# Side-chain replacements in a nanobody against ClpS

A methionine at the point where a polar loop entered a helix stood out in this site on ClpS, the bacterial adapter protein of the ATP-dependent Clp protease. Its flexible, sulfur-containing side chain offered a nonpolar surface to the binder, a nanobody of 117 residues. All structures and binding outcomes described here were computed, and none was measured.

Target sequence: MANDPREREDHEGDLATQKKRKVEKVRRYKVLLHNDNYTTMEFVVLVLVKFFHRTDTEATHIMLSVHHKGSGVAGVYTKDVAETKVTQVQSFARQHGMPLRLSAEPE

Starting nanobody: EVQLVESGGGLVQPGRSLTLSCAASGFRISRFANGWYRQAPGKQRELVAAILGRVPFEADSVKGRFTISRDNAKNSIYLQMNSLRPEDTALYYCAALLSTSISSGYWGQGTQVTVSS

Structure prediction before any mutation:
């Protein structure tokens, strides 16, 4: 009676998956942050932690990519989620006086 | 007048330690992201360490050996460099950056660090 927990069947998960399995393949979109002359580095870190659930270290690395490369990847999501993130974060930035631009691009 | 002045560079033997200092004048460093960059001959300038808000960062190549710190009362930024290696030889620059763009920041003239037998 030594079943590996990693091999446990998910009977209810299988049924729910079959009922929801209408989508064969979902294209993923990366959400990019772009640099500018006014958005502060601290604000970008805040955004990455708050909206993209990055650790402080991860957010710092992504911010440095924005600084050095012109852009950085905040996260990768389905198209609808990525577009929602772009809208939410740009609205938040404007409320704080930051012109931060984001985009969603196919991975 | 806005200035960043690095000091503490020099010639040191491998395995030794060195502390770089950067004194800022004309502005408060606490209002900025603060960092150390280095450029070796024939290479692109690279980030070595930064403090953003309260979060320090050290590049993978120096992690565990270099530590960035700042003293807001002295308006100064420091880089403690331990276990130095010949590949750490470079011109080291202090920077104070506000925006995500390099063009909005202040930079020092650099201090040379040479690690050699």

Residues were numbered sequentially along each chain, without an antibody numbering scheme. In the starting model, that methionine, target Met41, met all three binding loops: Ala33 in CDR1, Leu52 in CDR2, and Leu97 and Leu98 in CDR3. CDR3 also followed the target loop from Asn35 to Thr40. Each mutant was made from, and compared with, the best design up to that point, called the parent sequence.

## Ala33→His + Thr100→Ile

Ala33→His in CDR1 with Thr100→Ile in CDR3 was predicted to impair binding. Ala33 had rested against target Met41, while Thr100 had touched target Asn35 and Val66 and hydrogen-bonded with Asp36, Thr39 and His67. The mutant could not be placed reliably on ClpS, so its contacts were unknown and neither replacement could be singled out.

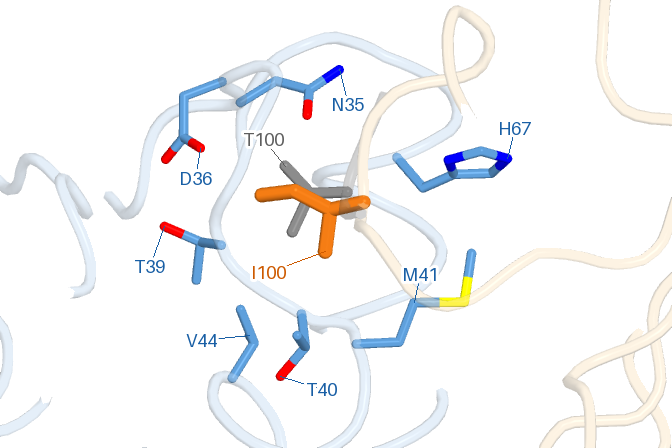
Thr100→Ile near target Asn35, Asp36, Thr39 and His67, with the old side chain in gray, the new one in orange and target residues in blue. The close-ups each come from a single predicted structure, whose polar contacts are dashed; the text goes by what most predictions agree on, which may be fewer bonds.

## Ala33→Arg

On its own, Ala33→Arg was predicted to be deleterious. The methyl group that had lain against target Met41 became a long, charged side chain, and no dependable complex emerged. The space beside the methionine was probably too tight or too nonpolar for arginine.

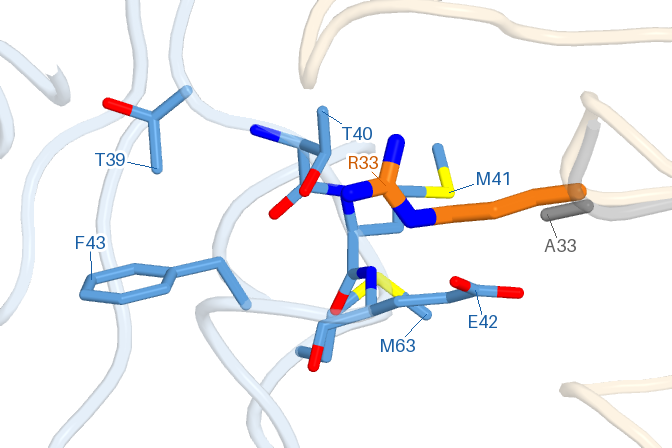
Ala33→Arg, laid onto the parent's pose, with target Thr40, Met41, Glu42 and Phe43.

## Leu52→Met

The CDR2 replacement Leu52→Met was predicted to be neutral. Methionine covered the same target residues as leucine: Met41, Glu42 and Val45. One hydrophobic side chain apparently stood in for another of similar size, and the parent sequence was kept.

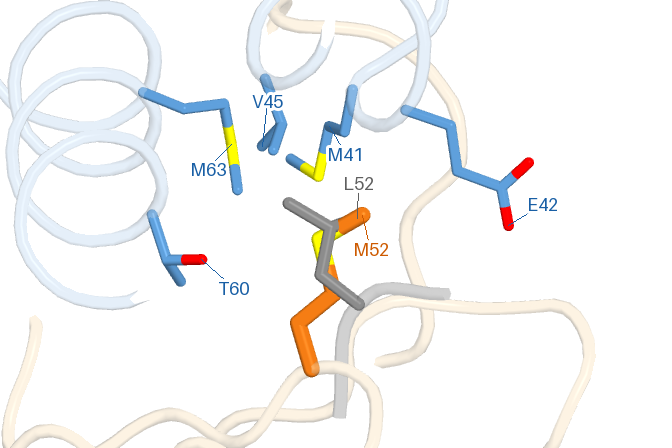
Leu52→Met beside target Met41, Glu42 and Val45.

## Leu98→Ser + Ser99→Tyr

Together, Leu98→Ser + Ser99→Tyr in CDR3 were predicted to impair binding. Leu98 had leaned on target Thr40 and shared a backbone hydrogen bond with Met41, while Ser99 had touched target Asn37 and Tyr38 and bonded to the Asn37 backbone. The mutant's placement was uncertain. Lost nonpolar surface at 98, crowding at 99, or both could have been responsible.

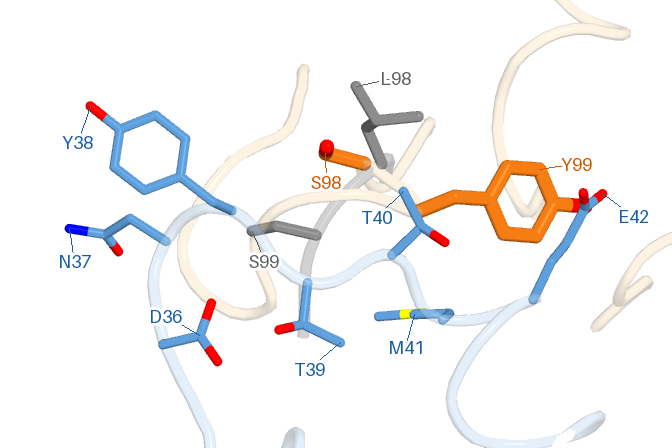
Leu98→Ser + Ser99→Tyr, superimposed on the parent's pose, along target Asp36 to Glu42.

## Leu52→Phe

Leu52→Phe left predicted binding about the same. The ring kept leucine's contacts with target Met41, Glu42 and Val45 and also reached Thr60 and Met63. Elsewhere, binder Thr100 exchanged packing for hydrogen bonding at target Asn35, and binder Leu97 lost touch with target His67. Gains and losses may have cancelled, and leucine stayed.

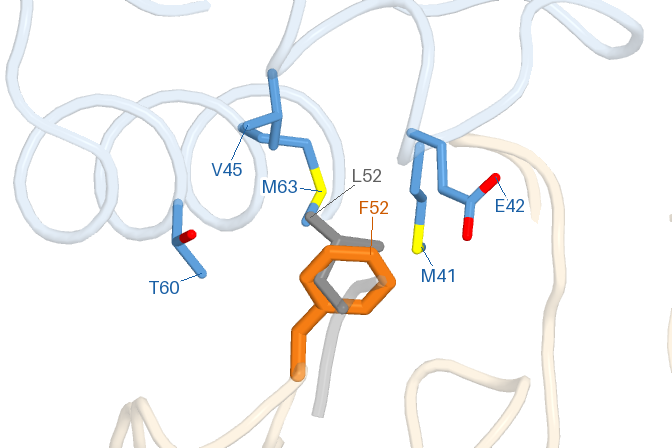
Leu52→Phe among target Met41, Glu42, Val45, Thr60 and Met63.

## Ser99→Asn + Ile102→Val

The CDR3 pair Ser99→Asn + Ile102→Val was predicted to be neutral. Asparagine reproduced serine's contacts with target Asn37 and Tyr38, hydrogen bond included, and valine met target His67 as isoleucine had. Binder Thr100 gained contact with target Thr39, while framework Leu47 parted from target Leu64. These conservative replacements were not carried forward.

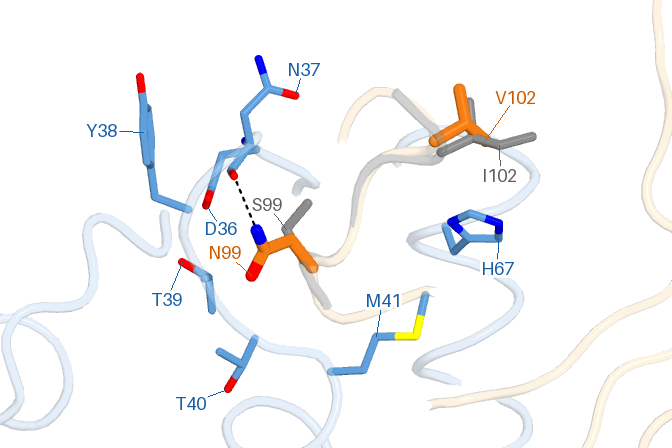
Ser99→Asn + Ile102→Val with target Asn37, Tyr38 and His67.

## Leu52→Gly

Leu52→Gly was predicted to be deleterious. It removed the side chain that had covered target Met41, Glu42 and Val45, and the model no longer settled on a trustworthy arrangement. Since methionine and phenylalanine had been tolerated, this parent seemed to need hydrophobic bulk at 52 more than a particular shape, though glycine may also have loosened CDR2.

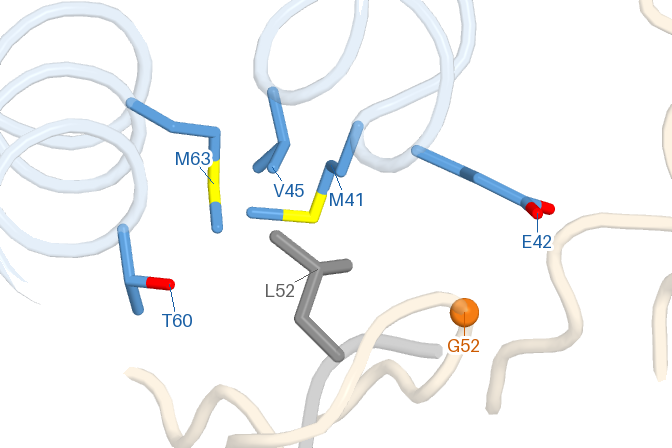
Leu52→Gly opposite target Met41, Glu42 and Val45.

## Phe32→Lys

In CDR1, Phe32→Lys was predicted to improve binding. Phenylalanine had made no consistent contact with ClpS, and lysine only grazed target Glu42. A positive charge near that carboxylate plausibly suited the site better than an unengaged aromatic ring. CDR3 contacts also shifted: Ser99 bonded to the backbone of target Asp36, Thr100 gained packing with target Thr39 and Met63, and Leu98 lost its backbone bond to target Met41. This mutant became the parent sequence.

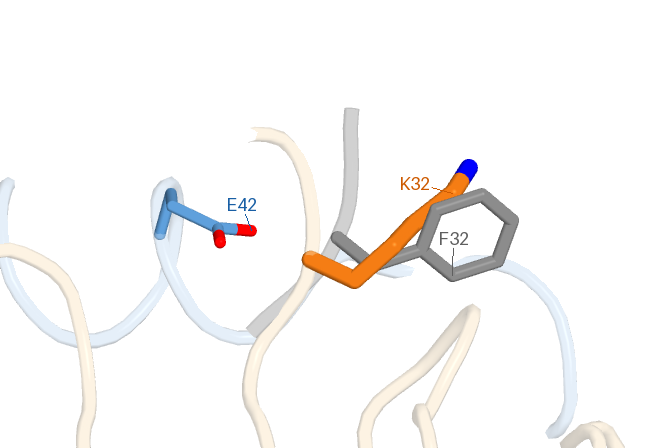
Phe32→Lys and target Glu42.

## Thr100→Ile

Made alone in the Lys32 parent, Thr100→Ile was predicted to impair binding. Isoleucine kept the main-chain bonds to target Thr39 and His67 and added packing against Asp36 and Val44. Lacking a hydroxyl, however, it gave up threonine's hydrogen bond to the target Asp36 backbone, and binder Ser99 lost its bond there too. In this setting, the added nonpolar contact apparently did not repay the polar losses.

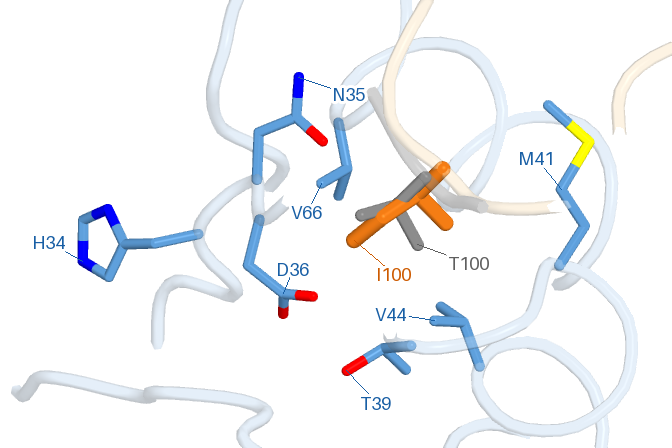
Thr100→Ile amid target Asn35, Asp36, Thr39, Met41 and Val44.

## Val55→Leu + Ile102→His

Combining Val55→Leu in CDR2 with Ile102→His in CDR3 was predicted to be deleterious. Valine had sat against target Thr60, whereas leucine merely brushed Thr57 and Thr60. Histidine preserved the contact with target His67. Binder Leu52 also came away from target Glu42 and Val45, which suggested a less snug CDR2, although the effects of the replacements could not be separated.

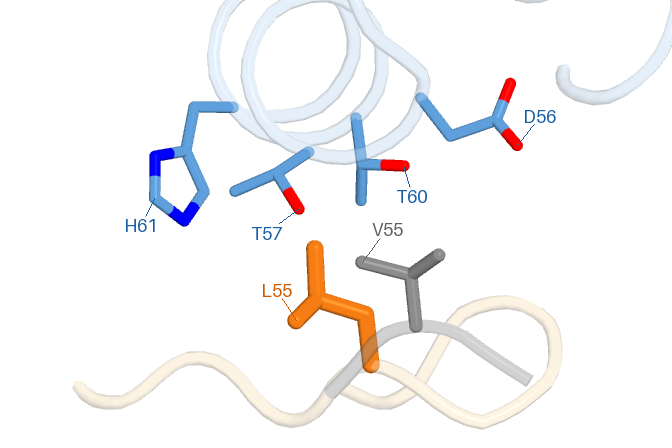
Val55→Leu near target Asp56, Thr57, Thr60 and His61.

## Leu97→Ile

Leu97→Ile, near the start of CDR3, was predicted to impair binding. Both isomers touched target Met41 and His67, so the contacts did not explain the result. Isoleucine branches closer to the backbone and may have fitted less comfortably.

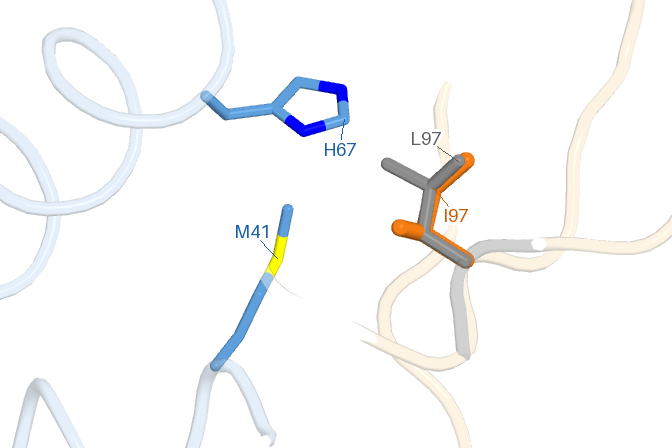
Leu97→Ile with target Met41 and His67.

## Phe57→Tyr + Leu97→Trp

The mutant Phe57→Tyr + Leu97→Trp was predicted to be strongly deleterious. In CDR2, tyrosine retained target Leu64 and added His61. Tryptophan retained target Met41 and His67 and formed a hydrogen bond to the latter, while framework Tyr37 stopped packing against that histidine. The contacts hardly accounted for so large a decline. Crowding by the indole was one possibility, but a cost from the new hydroxyl at 57 was not excluded.

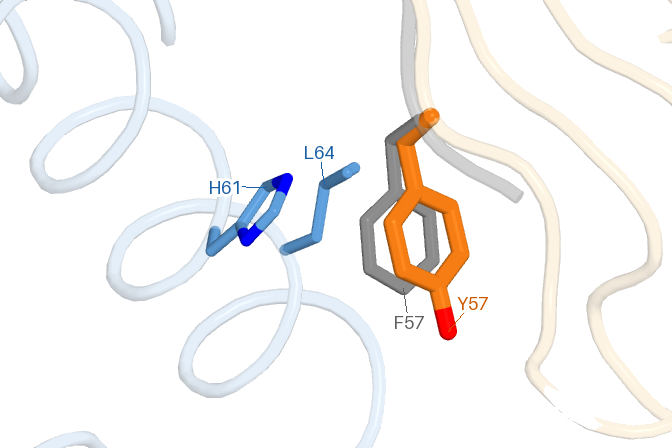
Phe57→Tyr beside target His61 and Leu64.

## Val55→Tyr + Leu97→Phe

Val55→Tyr + Leu97→Phe was predicted to impair binding. Position 55 traded target Thr60 for Val45 and Asp56, and Phe97 kept leucine's partners, target Met41 and His67. Framework Tyr37 lost both its packing and its hydrogen bond with target His67, bonding to His68 instead. Both mutants with an aromatic residue at 97 had thus disturbed binder Tyr37, hinting at limited room, though each carried a second replacement.

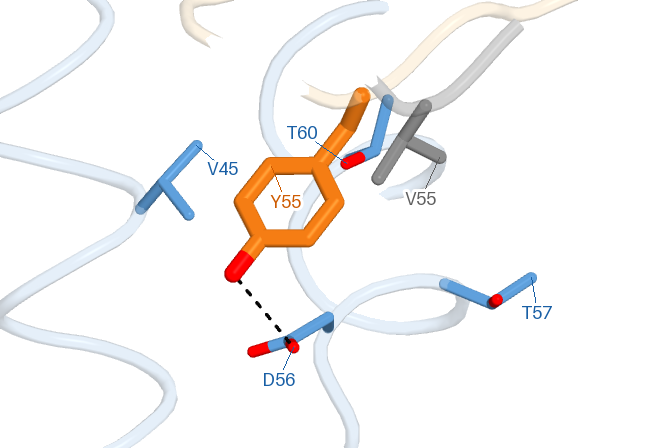
Val55→Tyr with target Val45, Asp56, Thr57 and Thr60.

## Ala33→Lys

Ala33→Lys was predicted to impair binding severely. Where alanine had fitted against target Met41, lysine yielded no credible bound structure. The side chain that had been favored at neighboring position 32 was therefore poorly tolerated here. Along with the arginine and histidine mutants, this pointed to a need for something small and nonpolar at 33.

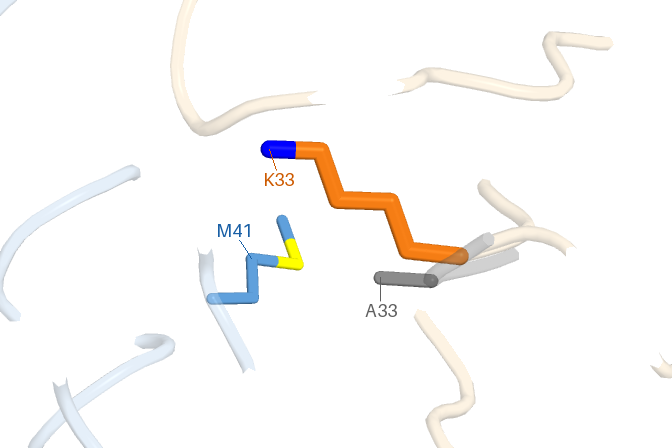
Ala33→Lys next to target Met41.

## Ser101→Arg

The CDR3 replacement Ser101→Arg was predicted to be deleterious. Serine had shared a backbone bond with target Asp36 and had both touched and hydrogen-bonded to Asn37. Arginine kept those bonds, added others to target Asn35, and packed against Asn35 and Asp36. Meanwhile, binder Ala50, Leu52 and Leu97 lost contact with target Leu64, Glu42 and Met41, respectively. Accommodating the long side chain may have cost more than its new bonds returned.

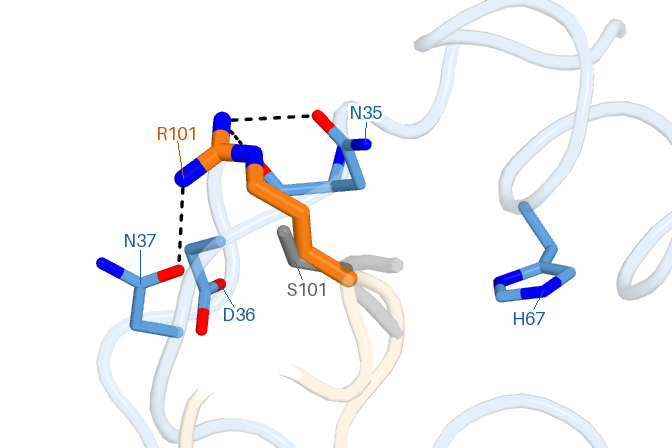
Ser101→Arg near target Asn35, Asp36, Asn37 and His67.

## Ser101→Gly

At the same position, Ser101→Gly was predicted to be beneficial. Glycine gave up the contacts with target Asn37 and kept only the backbone bond to Asp36. Farther away, binder Arg54 formed a salt bridge with target Asp56, the backbone of binder Ala33 bonded to target Glu42, and some packing was rearranged. Glycine's small size and conformational freedom may have let the nanobody seat more easily. The parent sequence now carried Lys32 and Gly101.

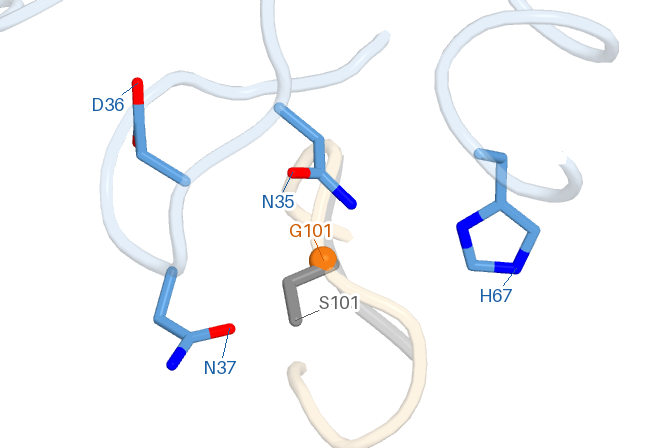
Ser101→Gly alongside target Asn35, Asp36, Asn37 and His67.

## Leu98→Ile + Gly101→Leu

Leu98→Ile + Gly101→Leu was predicted to be highly deleterious. Leu98 had lain against target Met41 and paired with its backbone, and Gly101 had paired with the backbone of target Asp36. No reliable complex was obtained for the mutant. Bulk at 101 may have been unwelcome, as with arginine, but branching near the backbone at 98 could also have strained CDR3.

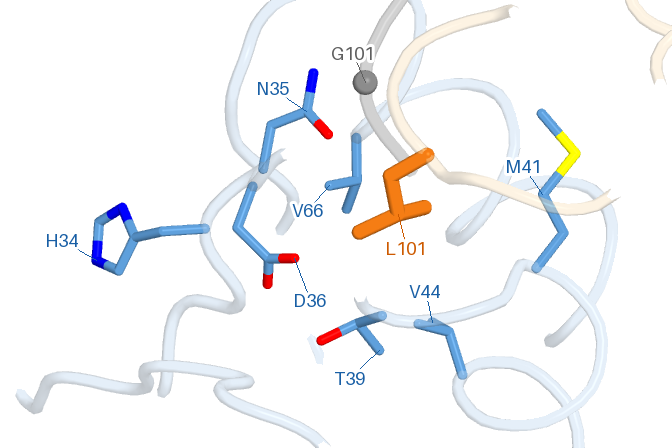
Gly101→Leu with target His34, Asn35, Asp36 and Thr39.

## Arg31→Ile + Phe57→Glu

Arg31→Ile in CDR1 with Phe57→Glu in CDR2 was predicted to impair binding greatly. Arginine's faint contact with target Glu42 disappeared. Glutamate still touched target Leu64, but it hydrogen-bonded to His61 where phenylalanine had packed, and the salt bridge from binder Arg54 to target Asp56 was lost. Both replacements made the binder more negative opposite a site bearing several acidic residues, which may have compounded the loss of the ring.

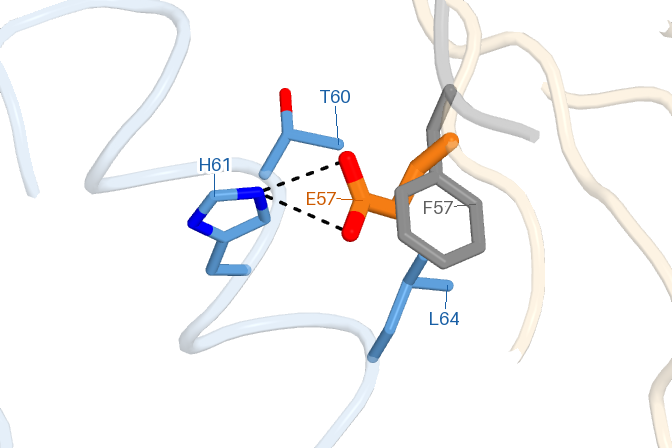
Phe57→Glu facing target Thr60, His61 and Leu64.

## Ser99→Arg + Thr100→Ile

The CDR3 pair Ser99→Arg + Thr100→Ile was predicted to improve binding greatly. Serine had touched target Asn37 and Tyr38, whereas arginine stretched along Asn37 to Thr40 and bonded to the Tyr38 backbone. Isoleucine again lost the hydrogen bond to target Asp36 and kept the main-chain bonds, while adding packing with target Asp36, Met41 and Val44. The backbone of binder Pro56 bonded to target His61, and binder Ala33 and Leu52 left target Met41.

Isoleucine alone had been unfavorable in an earlier parent, so its value here may have depended on Arg99, Gly101 or both. Arginine was never tested alone, and the credit could not be divided. Both replacements were kept.

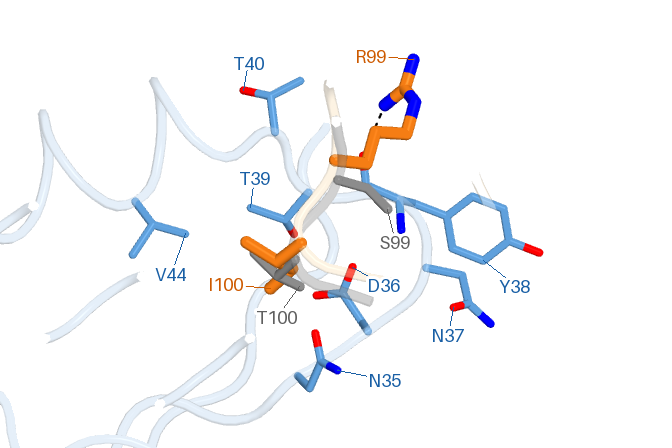
Ser99→Arg + Thr100→Ile with target Asn35 to Thr40 and Val44.

## Phe32→Lys + Ser99→Arg + Thr100→Ile + Ser101→Gly

The best design combined these four replacements. It was predicted to bind far better than the starting nanobody, and its interface was modelled with confidence.

Final nanobody: EVQLVESGGGLVQPGRSLTLSCAASGFRISRKANGWYRQAPGKQRELVAAILGRVPFEADSVKGRFTISRDNAKNSIYLQMNSLRPEDTALYYCAALLRIGISSGYWGQGTQVTVSS

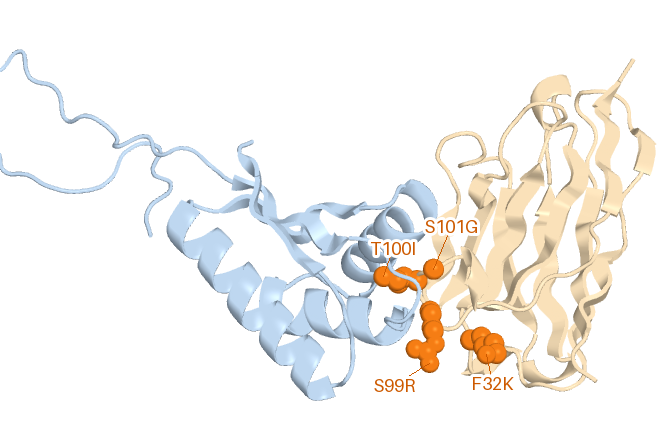
The whole final complex, with ClpS in pale blue, the nanobody in pale orange and the side chains that differ from the start as orange spheres.

## What the predictions favored against ClpS

The predictions favored an interface carried by CDR3, whose backbone hydrogen-bonded to target Asp36, Thr39, Met41 and His67. The preferred loop had leucines at binder positions 97 and 98, against target Met41 and Thr40. These were followed by a combination best treated as a unit: a long arginine at 99 lying along the target loop, a hydrophobic isoleucine at 100 reaching target Met41, Val44 and Met63, and glycine at 101. An aliphatic residue at 102 met target His67, and binder Ser103 bonded to target Asn37.

A second patch engaged the helical stretch from target Asp56 to His68. There the favored design kept a compact valine at 55 and a phenyl ring at 57, supported by binder Leu47, Ala50 and the hydrogen bond from framework Tyr37 to target His67. At the rim, lysine was preferred to phenylalanine at binder position 32.

The predictions argued against large or charged residues at 33 and glycine at 52, although both positions were tested only while they still touched target Met41. They also disfavored isoleucine at 97 and bulk at 101. Aromatic rings at 97, larger residues at 55, and departures from Leu98 or Phe57 fared poorly too, but only paired replacements supported those warnings. Added contacts were an unreliable guide: at position 101, arginine gained them and glycine shed them, yet glycine gave the better predicted binding.